# Editing a minibinder against a helix-turn-helix regulator

The starting design is a 94-residue helical minibinder set against a helix-turn-helix transcriptional regulator from Acetobacteraceae.

Target: MKQKAAETFTLPRVTHPLLVRAMDSALVDPGHASLTQAWHQAGMSERSFRRHFLNETGMTWQAWITQARLFHAATLLAEGQRVTDVSAEVGYASLSAFAKAFTHLLGQSPVRFRKSQESK

Starting design: MSAEELAEEIVRKMAETGEPSEEVLSLVRNLYEQAIKYGVSEEEDLEETGRKILVLIELISSPDYSEKVKRQALFNLREMLERLARRIEERKRR

Modelled complex:
């Protein structure tokens, strides 16, 4: 009897080649990625891109790129980079906006996160 | 294992257990070594990519984060690993 345990957790799987291309490009430098670049890279209209991206991922492009930026920020903070430098690197014009978004996603402030990584 | 298979296995194990076992870390190291071997570092900061992967794995395994955050991190991890695998395979065909 085969177990179905391998189906207990699912992630959205993006298979559309043009969406994959746009996502791969954005992951290289999320702080400079933009929706305009994404749908242009995909060779789709903005409306079509937004629709396909939402259908395949269950989230908007903006929500996804925000996550990518903040996880990138976590990496830079873990390296010991200054919070103000990290904020700018990942595309935030305001330190307070960065801190709010980071805290919303990661459950702790950038300063606290960075400090927690110093013993690693 | 091919780069694609390594990426798939890393994601599968992290999704199933949420633990950075020695087996998972060995798979990540193998994938990273393939990226070095095929020259991916000529196109991107591979050390930074590797650190991103490891930070995501740590986030997934930490008791400090909600299941929602862990799912988001796992999705990002898969996209990072699959992208890296695609770069490796593209370089192998040169």
């Amino acid at each position: 009897m085969k177990q179905k345990a391998a189906e207990t957790f699912t992630l959205p799987r993006v298979t559309h080649p043009l969406l994959v291309r746009a996502m791969d490009s954005a992951l290289v430098d999320p702080g400079h990625a933009s929706l305009t670049q994404a749908w242009h890279q995909a060779g789709m209209s903005e409306r079509s891109f937004r629709r396909h991206f939402l259908n395949e991922t269950g989230m908007t492009w903006q929500a996804w790129i925000t996550q990518a930026r903040l996880f990138h920020a976590a990496t830079l903070l873990a390296e010991g980079q200054r919070v103000t430098d990290v904020s700018a690197e990942v595309g935030y014009a305001s330190l307070s906006a960065f801190a709010k978004a980071f805290t919303h996603l990661l459950g702790q402030s950038p300063v606290r996160f960075r400090k927690s990584q110093e013993s690693k | 294992m091919s780069a694609e298979e390594l990426a798939e296995e890393i994601v599968r194990k992290m999704a199933e257990t949420g633990e950075p076992s020695e087996e998972v870390l060995s798979l990540v190291r193998n994938l990273y070594e393939q990226a070095i071997k095929y020259g991916v570092s000529e196109e991107e900061d591979l050390e930074e990519t590797g650190r991103k992967i490891l930070v995501l794995i740590e986030l997934i395994s930490s008791p400090d984060y909600s299941e929602k955050v862990k799912r988001q991190a796992l999705f990002n991890l898969r996209e990072m690993l699959e992208r890296l695998a695609r770069r490796i395979e593209e370089r192998k065909r040169r």

Binder helices 3 and 4 make most of the contacts. Helix 3 lies along the target's F71, H72 and T75, while helix 4 reaches from the target's F9–R13 stretch to its W64, F71 and V20–L27 helix. All structures and outcomes here are predicted by computer, not measured.

Each trial edits the working design, the best so far, and is compared with it. Edited residues always belong to the binder.

## Around target H72 and F71

Problem 1. E48 rests against target H72. What does E48→F do?

Solution. The predicted effect is positive, and the edit is kept. F48 covers target H72, T75, L76 and E79, probably burying surface that a charged side chain suits poorly. Binder N76 loses its hydrogen bond to target Q67.

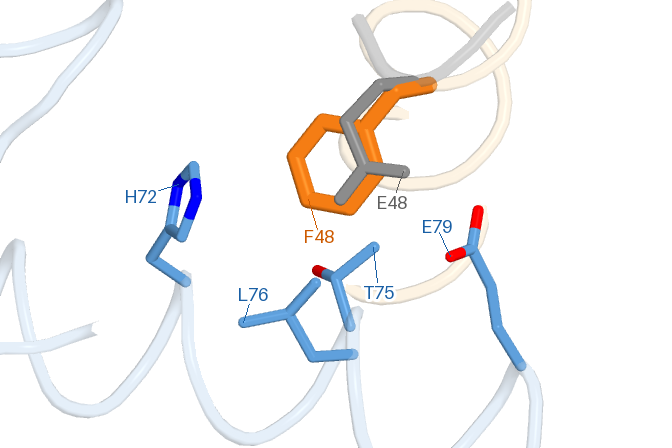
E48→F with target H72, T75, L76 and E79; close-ups show old side chains in gray, new ones in orange and target residues in blue. Each close-up shows one of several predicted models, with close polar atoms joined by dashes; a bond that most other predictions lack is treated as absent in the text.

Problem 2. N76 touches target F71. How does N76→D fare?

Solution. It is predicted to be strongly deleterious, and the binder cannot be placed reliably. Burying a carboxylate beside an aromatic ring is probably costly.

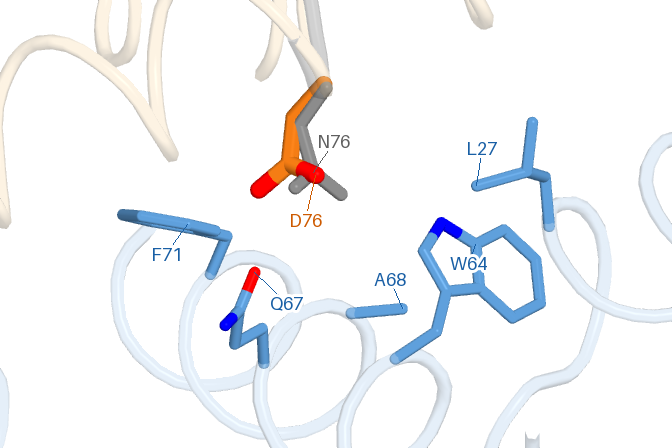
N76→D, laid onto the earlier design's pose, with target L27, W64, Q67, A68 and F71.

Problem 3. What about N76→F, at the same spot beside target F71?

Solution. This edit is predicted to be beneficial and is carried forward. F76 nestles among target L27, W64, Q67, A68 and F71, although binder A15 and L74 lose touch with target F9. A largely hydrophobic pocket would explain both results at this position.

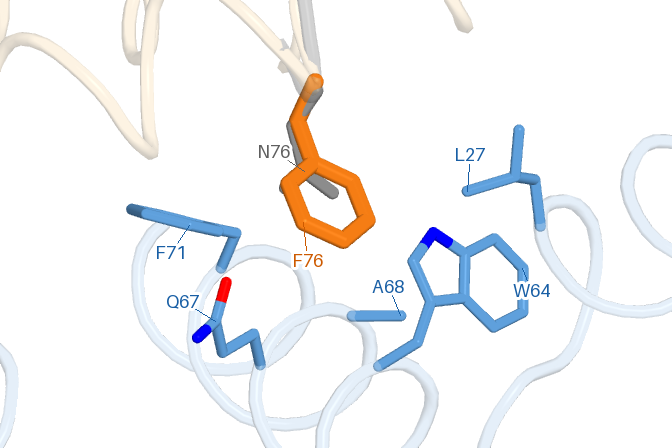
N76→F with target L27, W64, Q67, A68 and F71.

## Helix 3 and the binder's N-terminal region

Problem 4. G18 has no lasting target contact, and R51 leans on target E79. What follows from G18→E/R51→K?

Solution. The pair is predicted to be neutral and is not kept. E18 makes no lasting contact either, while K51 shifts to target T75 and A78, perhaps trading one modest contact for another.

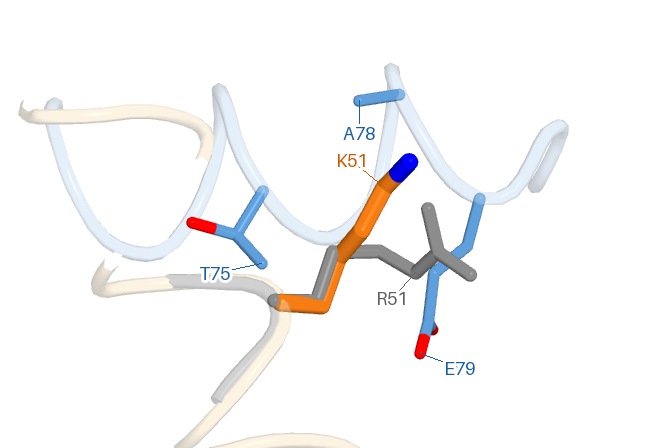
R51→K with target T75, A78 and E79.

Problem 5. L59 meets target F71 and L106. Does L59→I matter?

Solution. Little change is predicted, so leucine stays. I59 keeps target F71 but loses L106, suggesting that the aromatic contact matters more.

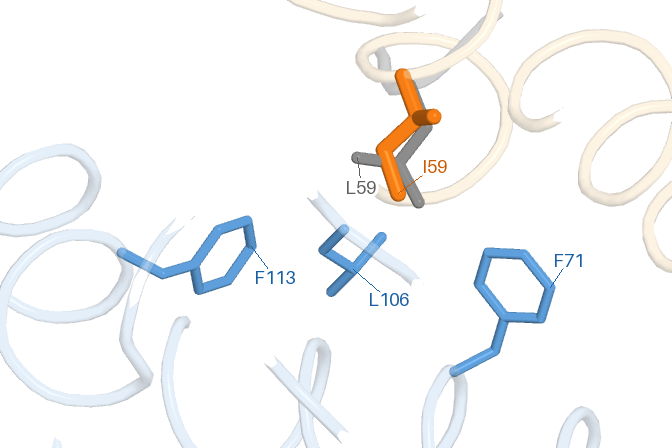
L59→I with target F71, L106 and F113.

Problem 6. K52 hydrogen-bonds to target H72 and lies against H72 and T75. What happens with K52→H?

Solution. The predicted effect is strongly negative. H52 touches target F71 and hydrogen-bonds to T75, but lets go of H72. The shorter, stiffer side chain probably cannot reproduce lysine's reach and charge.

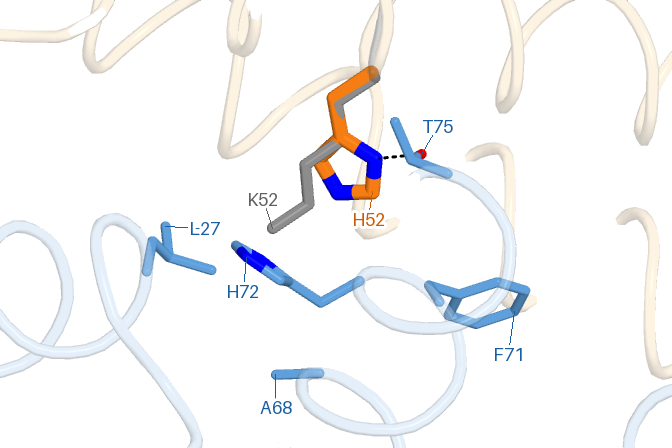
K52→H with target L27, A68, F71, H72 and T75.

Problem 7. V11 has no persistent target contact. What does V11→I change?

Solution. It is predicted to be neutral and is dropped. I11 forms no stable contact either, so the extra carbon likely has nothing to offer the interface.

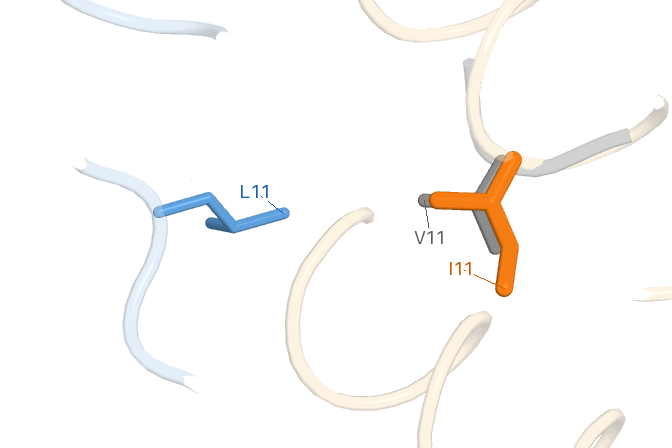
V11→I with target L11.

## Along helix 4 and neighbouring helix 3

Problem 8. E67 has no regular target partner, while binder E79 touches and hydrogen-bonds to target W64. How does E67→K/E79→L fare?

Solution. The predicted effect is positive, and both edits join the working design. K67 forms a salt bridge with target E7, despite sitting near the positive K4. L79 lies against target M23 and W64, plausibly a better home for leucine than for an acid. Some contacts with target L106 are lost. Neither edit is tested alone, so the credit cannot be divided.

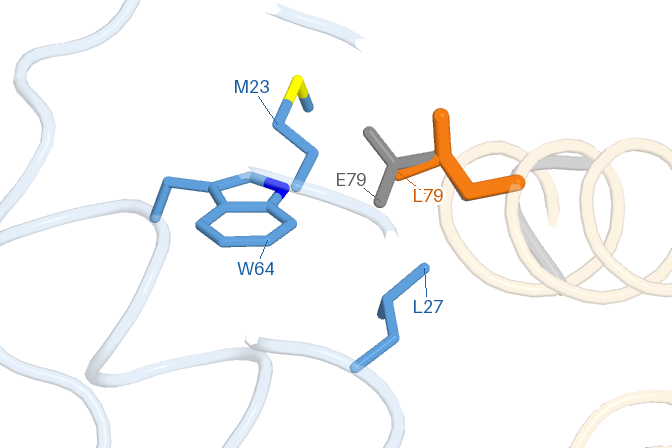
E79→L with target M23, L27 and W64.

Problem 9. K52 now hydrogen-bonds to both target H72 and the backbone of target L27, and E82 forms a salt bridge with target R13. What does K52→L/E82→P do?

Solution. The combination is predicted to be severely deleterious, with no dependable binding position. Leucine cannot make lysine's hydrogen bonds, and proline removes the charge and may distort helix 4. Either edit could be responsible.

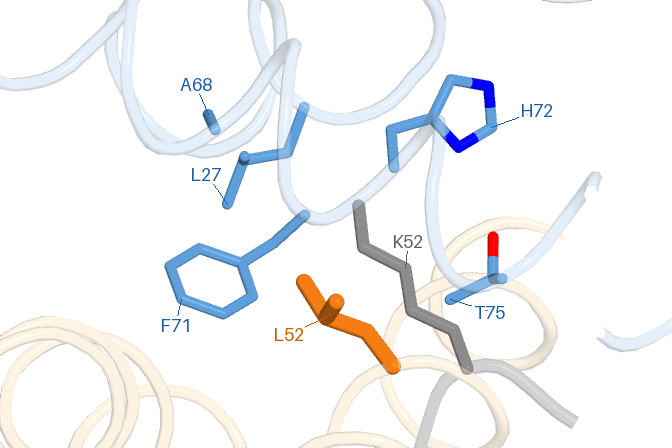
K52→L with target L27, A68, F71, H72 and T75.

Problem 10. R86 rests on target V20 and forms a salt bridge with target D24. What is the effect of R86→K?

Solution. A large negative effect is predicted. K86 only grazes V20, and the bridge is gone. Charge alone seems insufficient: arginine's longer reach and broad guanidinium group probably let it engage both partners.

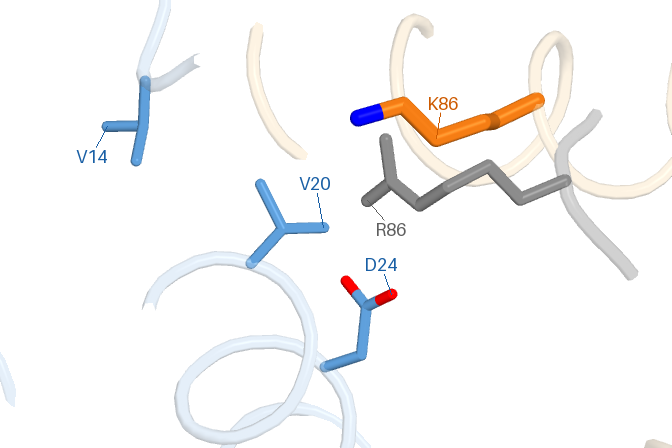
R86→K with target V14, V20 and D24.

Problem 11. R71 touches target L11, and L74 touches target T8 and L11. What comes of R71→S/L74→M?

Solution. The predicted effect is negligible, and neither edit is kept. S71 merely brushes target T8 and F9, while M74 and binder I60 settle against F9. This end of the target seems to accept alternative packing.

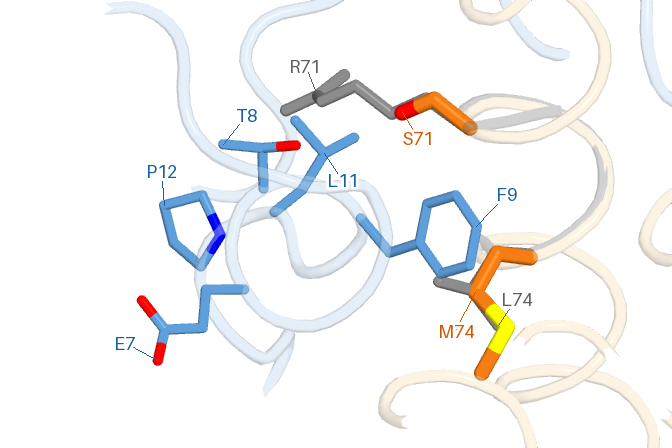
R71→S/L74→M with target E7, T8, F9, L11 and P12.

Problem 12. E58 lies against target K120 in a salt bridge. How does E58→D compare?

Solution. It is predicted to be neutral, and glutamate remains. D58 keeps the bridge, presumably because the flexible lysine can meet a shorter acid.

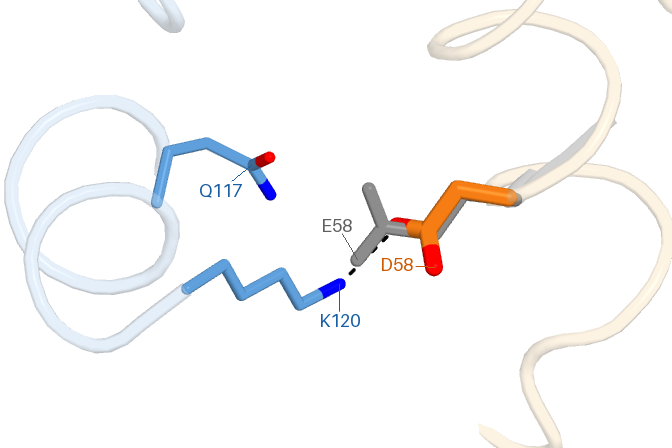
E58→D with target Q117 and K120.

Problem 13. R83 lies over target D24 and V28. What does R83→Y bring?

Solution. No real change is predicted, so arginine stays. Y83 covers the same residues, suggesting that bulk serves here without a positive charge.

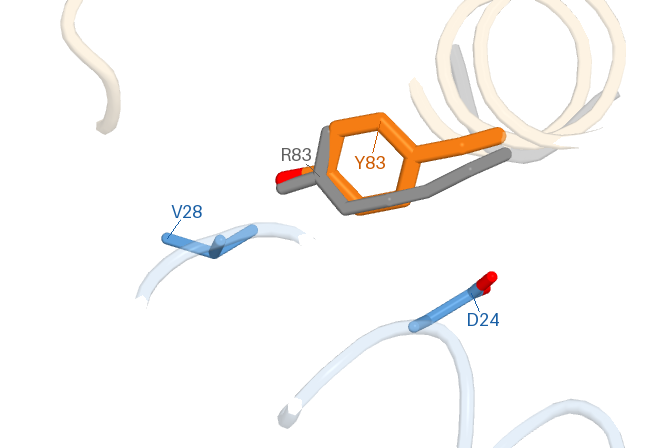
R83→Y with target D24 and V28.

Problem 14. M80 contacts target L27. Does M80→L alter the prediction?

Solution. The edit is predicted to be neutral and is set aside. L80 scarcely reaches L27, so this contact may contribute little, perhaps because binder F76 also covers that residue.

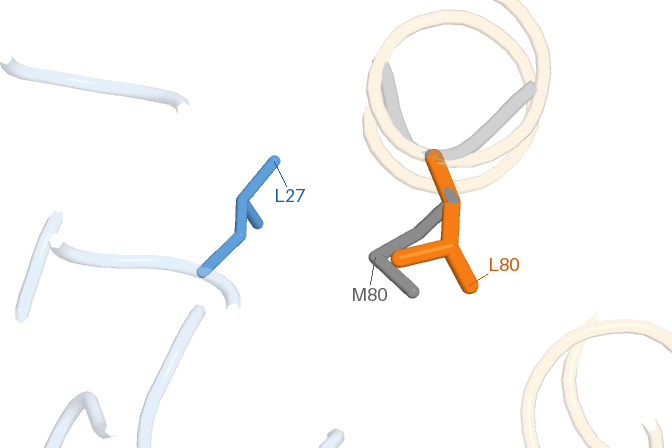
M80→L with target L27.

## Across the binding face

Problem 15. V69 only skims target F71, L105 and L106, while E82 pairs with target R13. What happens with V69→S/E82→I?

Solution. The predicted effect is negative. S69 gains a hydrogen bond to the backbone of target L105, but I82 has no stable partner, and binder R78 loses its hydrogen bond to the backbone of target P12. A looser hold around target R13 is a plausible cause, though the edits are not separated.

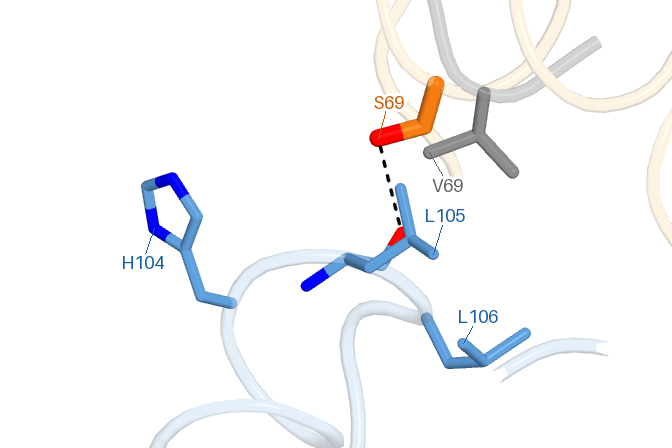
V69→S with target H104, L105 and L106.

Problem 16. S26 has no lasting target contact, and Q72 touches target Q67 and F71. How does S26→E/Q72→A fare?

Solution. The pair is predicted to be neutral and is not adopted. E26 finds no partner, and A72 retains only F71, so glutamine's contact with Q67 appears dispensable.

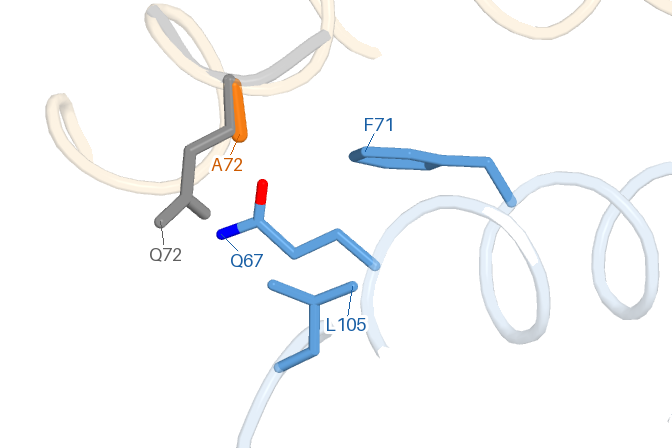
Q72→A with target Q67, F71 and L105.

Problem 17. E16 just brushes target A5, and V55 sits on target T75. What does E16→V/V55→I do?

Solution. The predicted effect is about nil, and the working design stands. V16 makes no steady contact, while I55 extends to target A78. The added contact may be too small to matter.

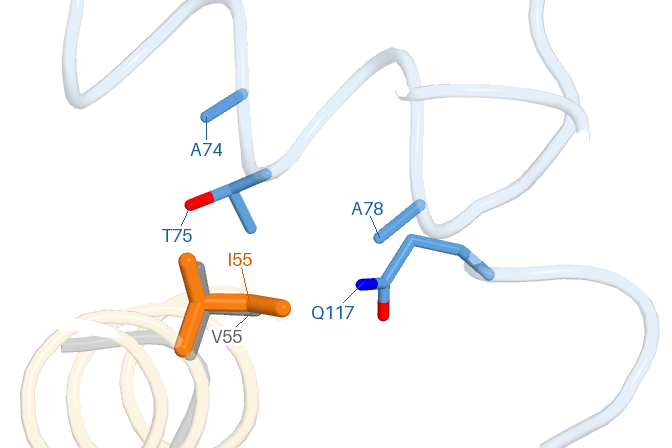
V55→I with target A74, T75, A78 and Q117.

Problem 18. With E16 only lightly touching target A5, what about E16→Y?

Solution. It is predicted to be neutral and is left out. Y16 forms a backbone-to-backbone hydrogen bond with A5, which does not involve its ring. Side-chain identity seems to count for little here.

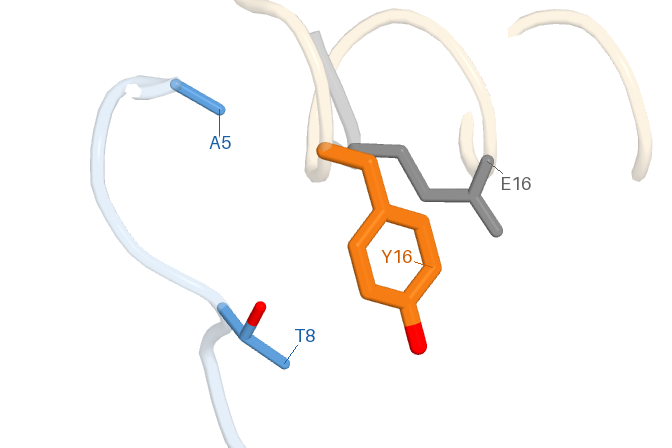
E16→Y with target A5 and T8.

Problem 19. L59 rests on target F71. R78 hydrogen-bonds to the backbone of target L11 and P12 and lies against L11 and the like-charged R13. What follows from L59→D/R78→K?

Solution. The pair is predicted to be highly deleterious, and no credible complex emerges. Aspartate would put a charge against F71, and lysine probably cannot match arginine's spread of backbone hydrogen bonds. Either or both may cause the loss.

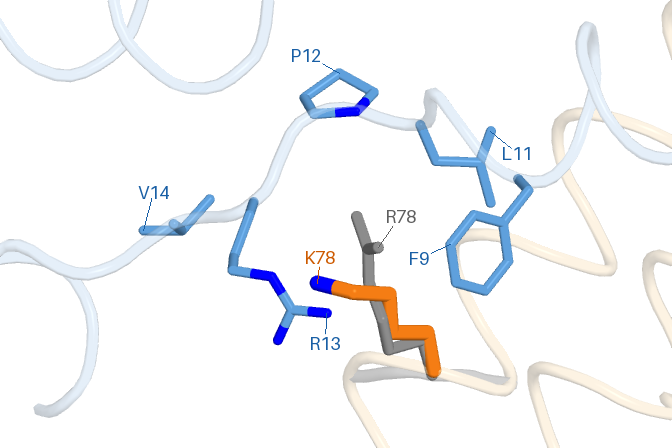
R78→K, laid onto the earlier design's pose, with target F9, L11, P12, R13 and V14.

## The overall best design

The best design comes from trial 8 and carries E48→F/E67→K/N76→F/E79→L. It is predicted to be far better than the start, with a confidently modelled interface.

Final sequence: MSAEELAEEIVRKMAETGEPSEEVLSLVRNLYEQAIKYGVSEEEDLEFTGRKILVLIELISSPDYSKKVKRQALFFLRLMLERLARRIEERKRR

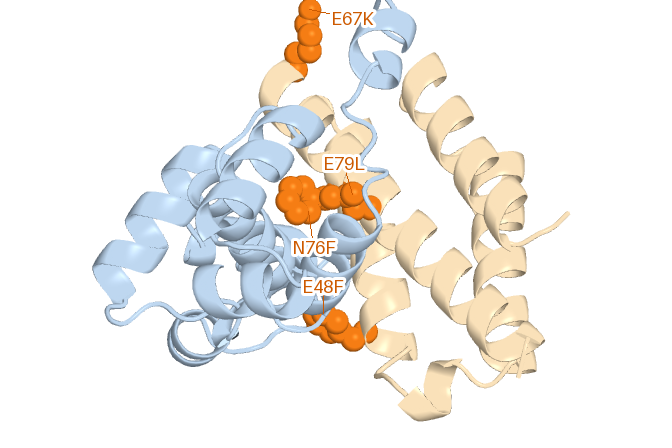
The final complex, with the target in pale blue, the binder in pale orange and side chains that differ from the start as orange spheres.

## What this target wants

The predictions favor hydrophobic packing held in place by specific polar contacts. Phenylalanine suits binder position 76, in the pocket lined by target L27, W64 and F71, and position 48, over target H72 to E79. Leucine or isoleucine serves at binder position 59. Binder L79 and K67 are favored as a pair, though K67's bridge to target E7 disappears in several neutral variants and may matter little.

Among polar residues, the predictions favor keeping binder K52 for target H72 and the L27 backbone, and binder R86 for target V20 and D24. Binder R78 and E82, which hold the target's L11–R13 loop, also look worth keeping, although they are changed only in paired edits. Binder positions 11, 16, 58, 80 and 83 accept the replacements tried without predicted gain.

The predictions argue against an acid at binder position 76, histidine at 52 and lysine at 86, and less certainly against an acid at 59 or proline within helix 4.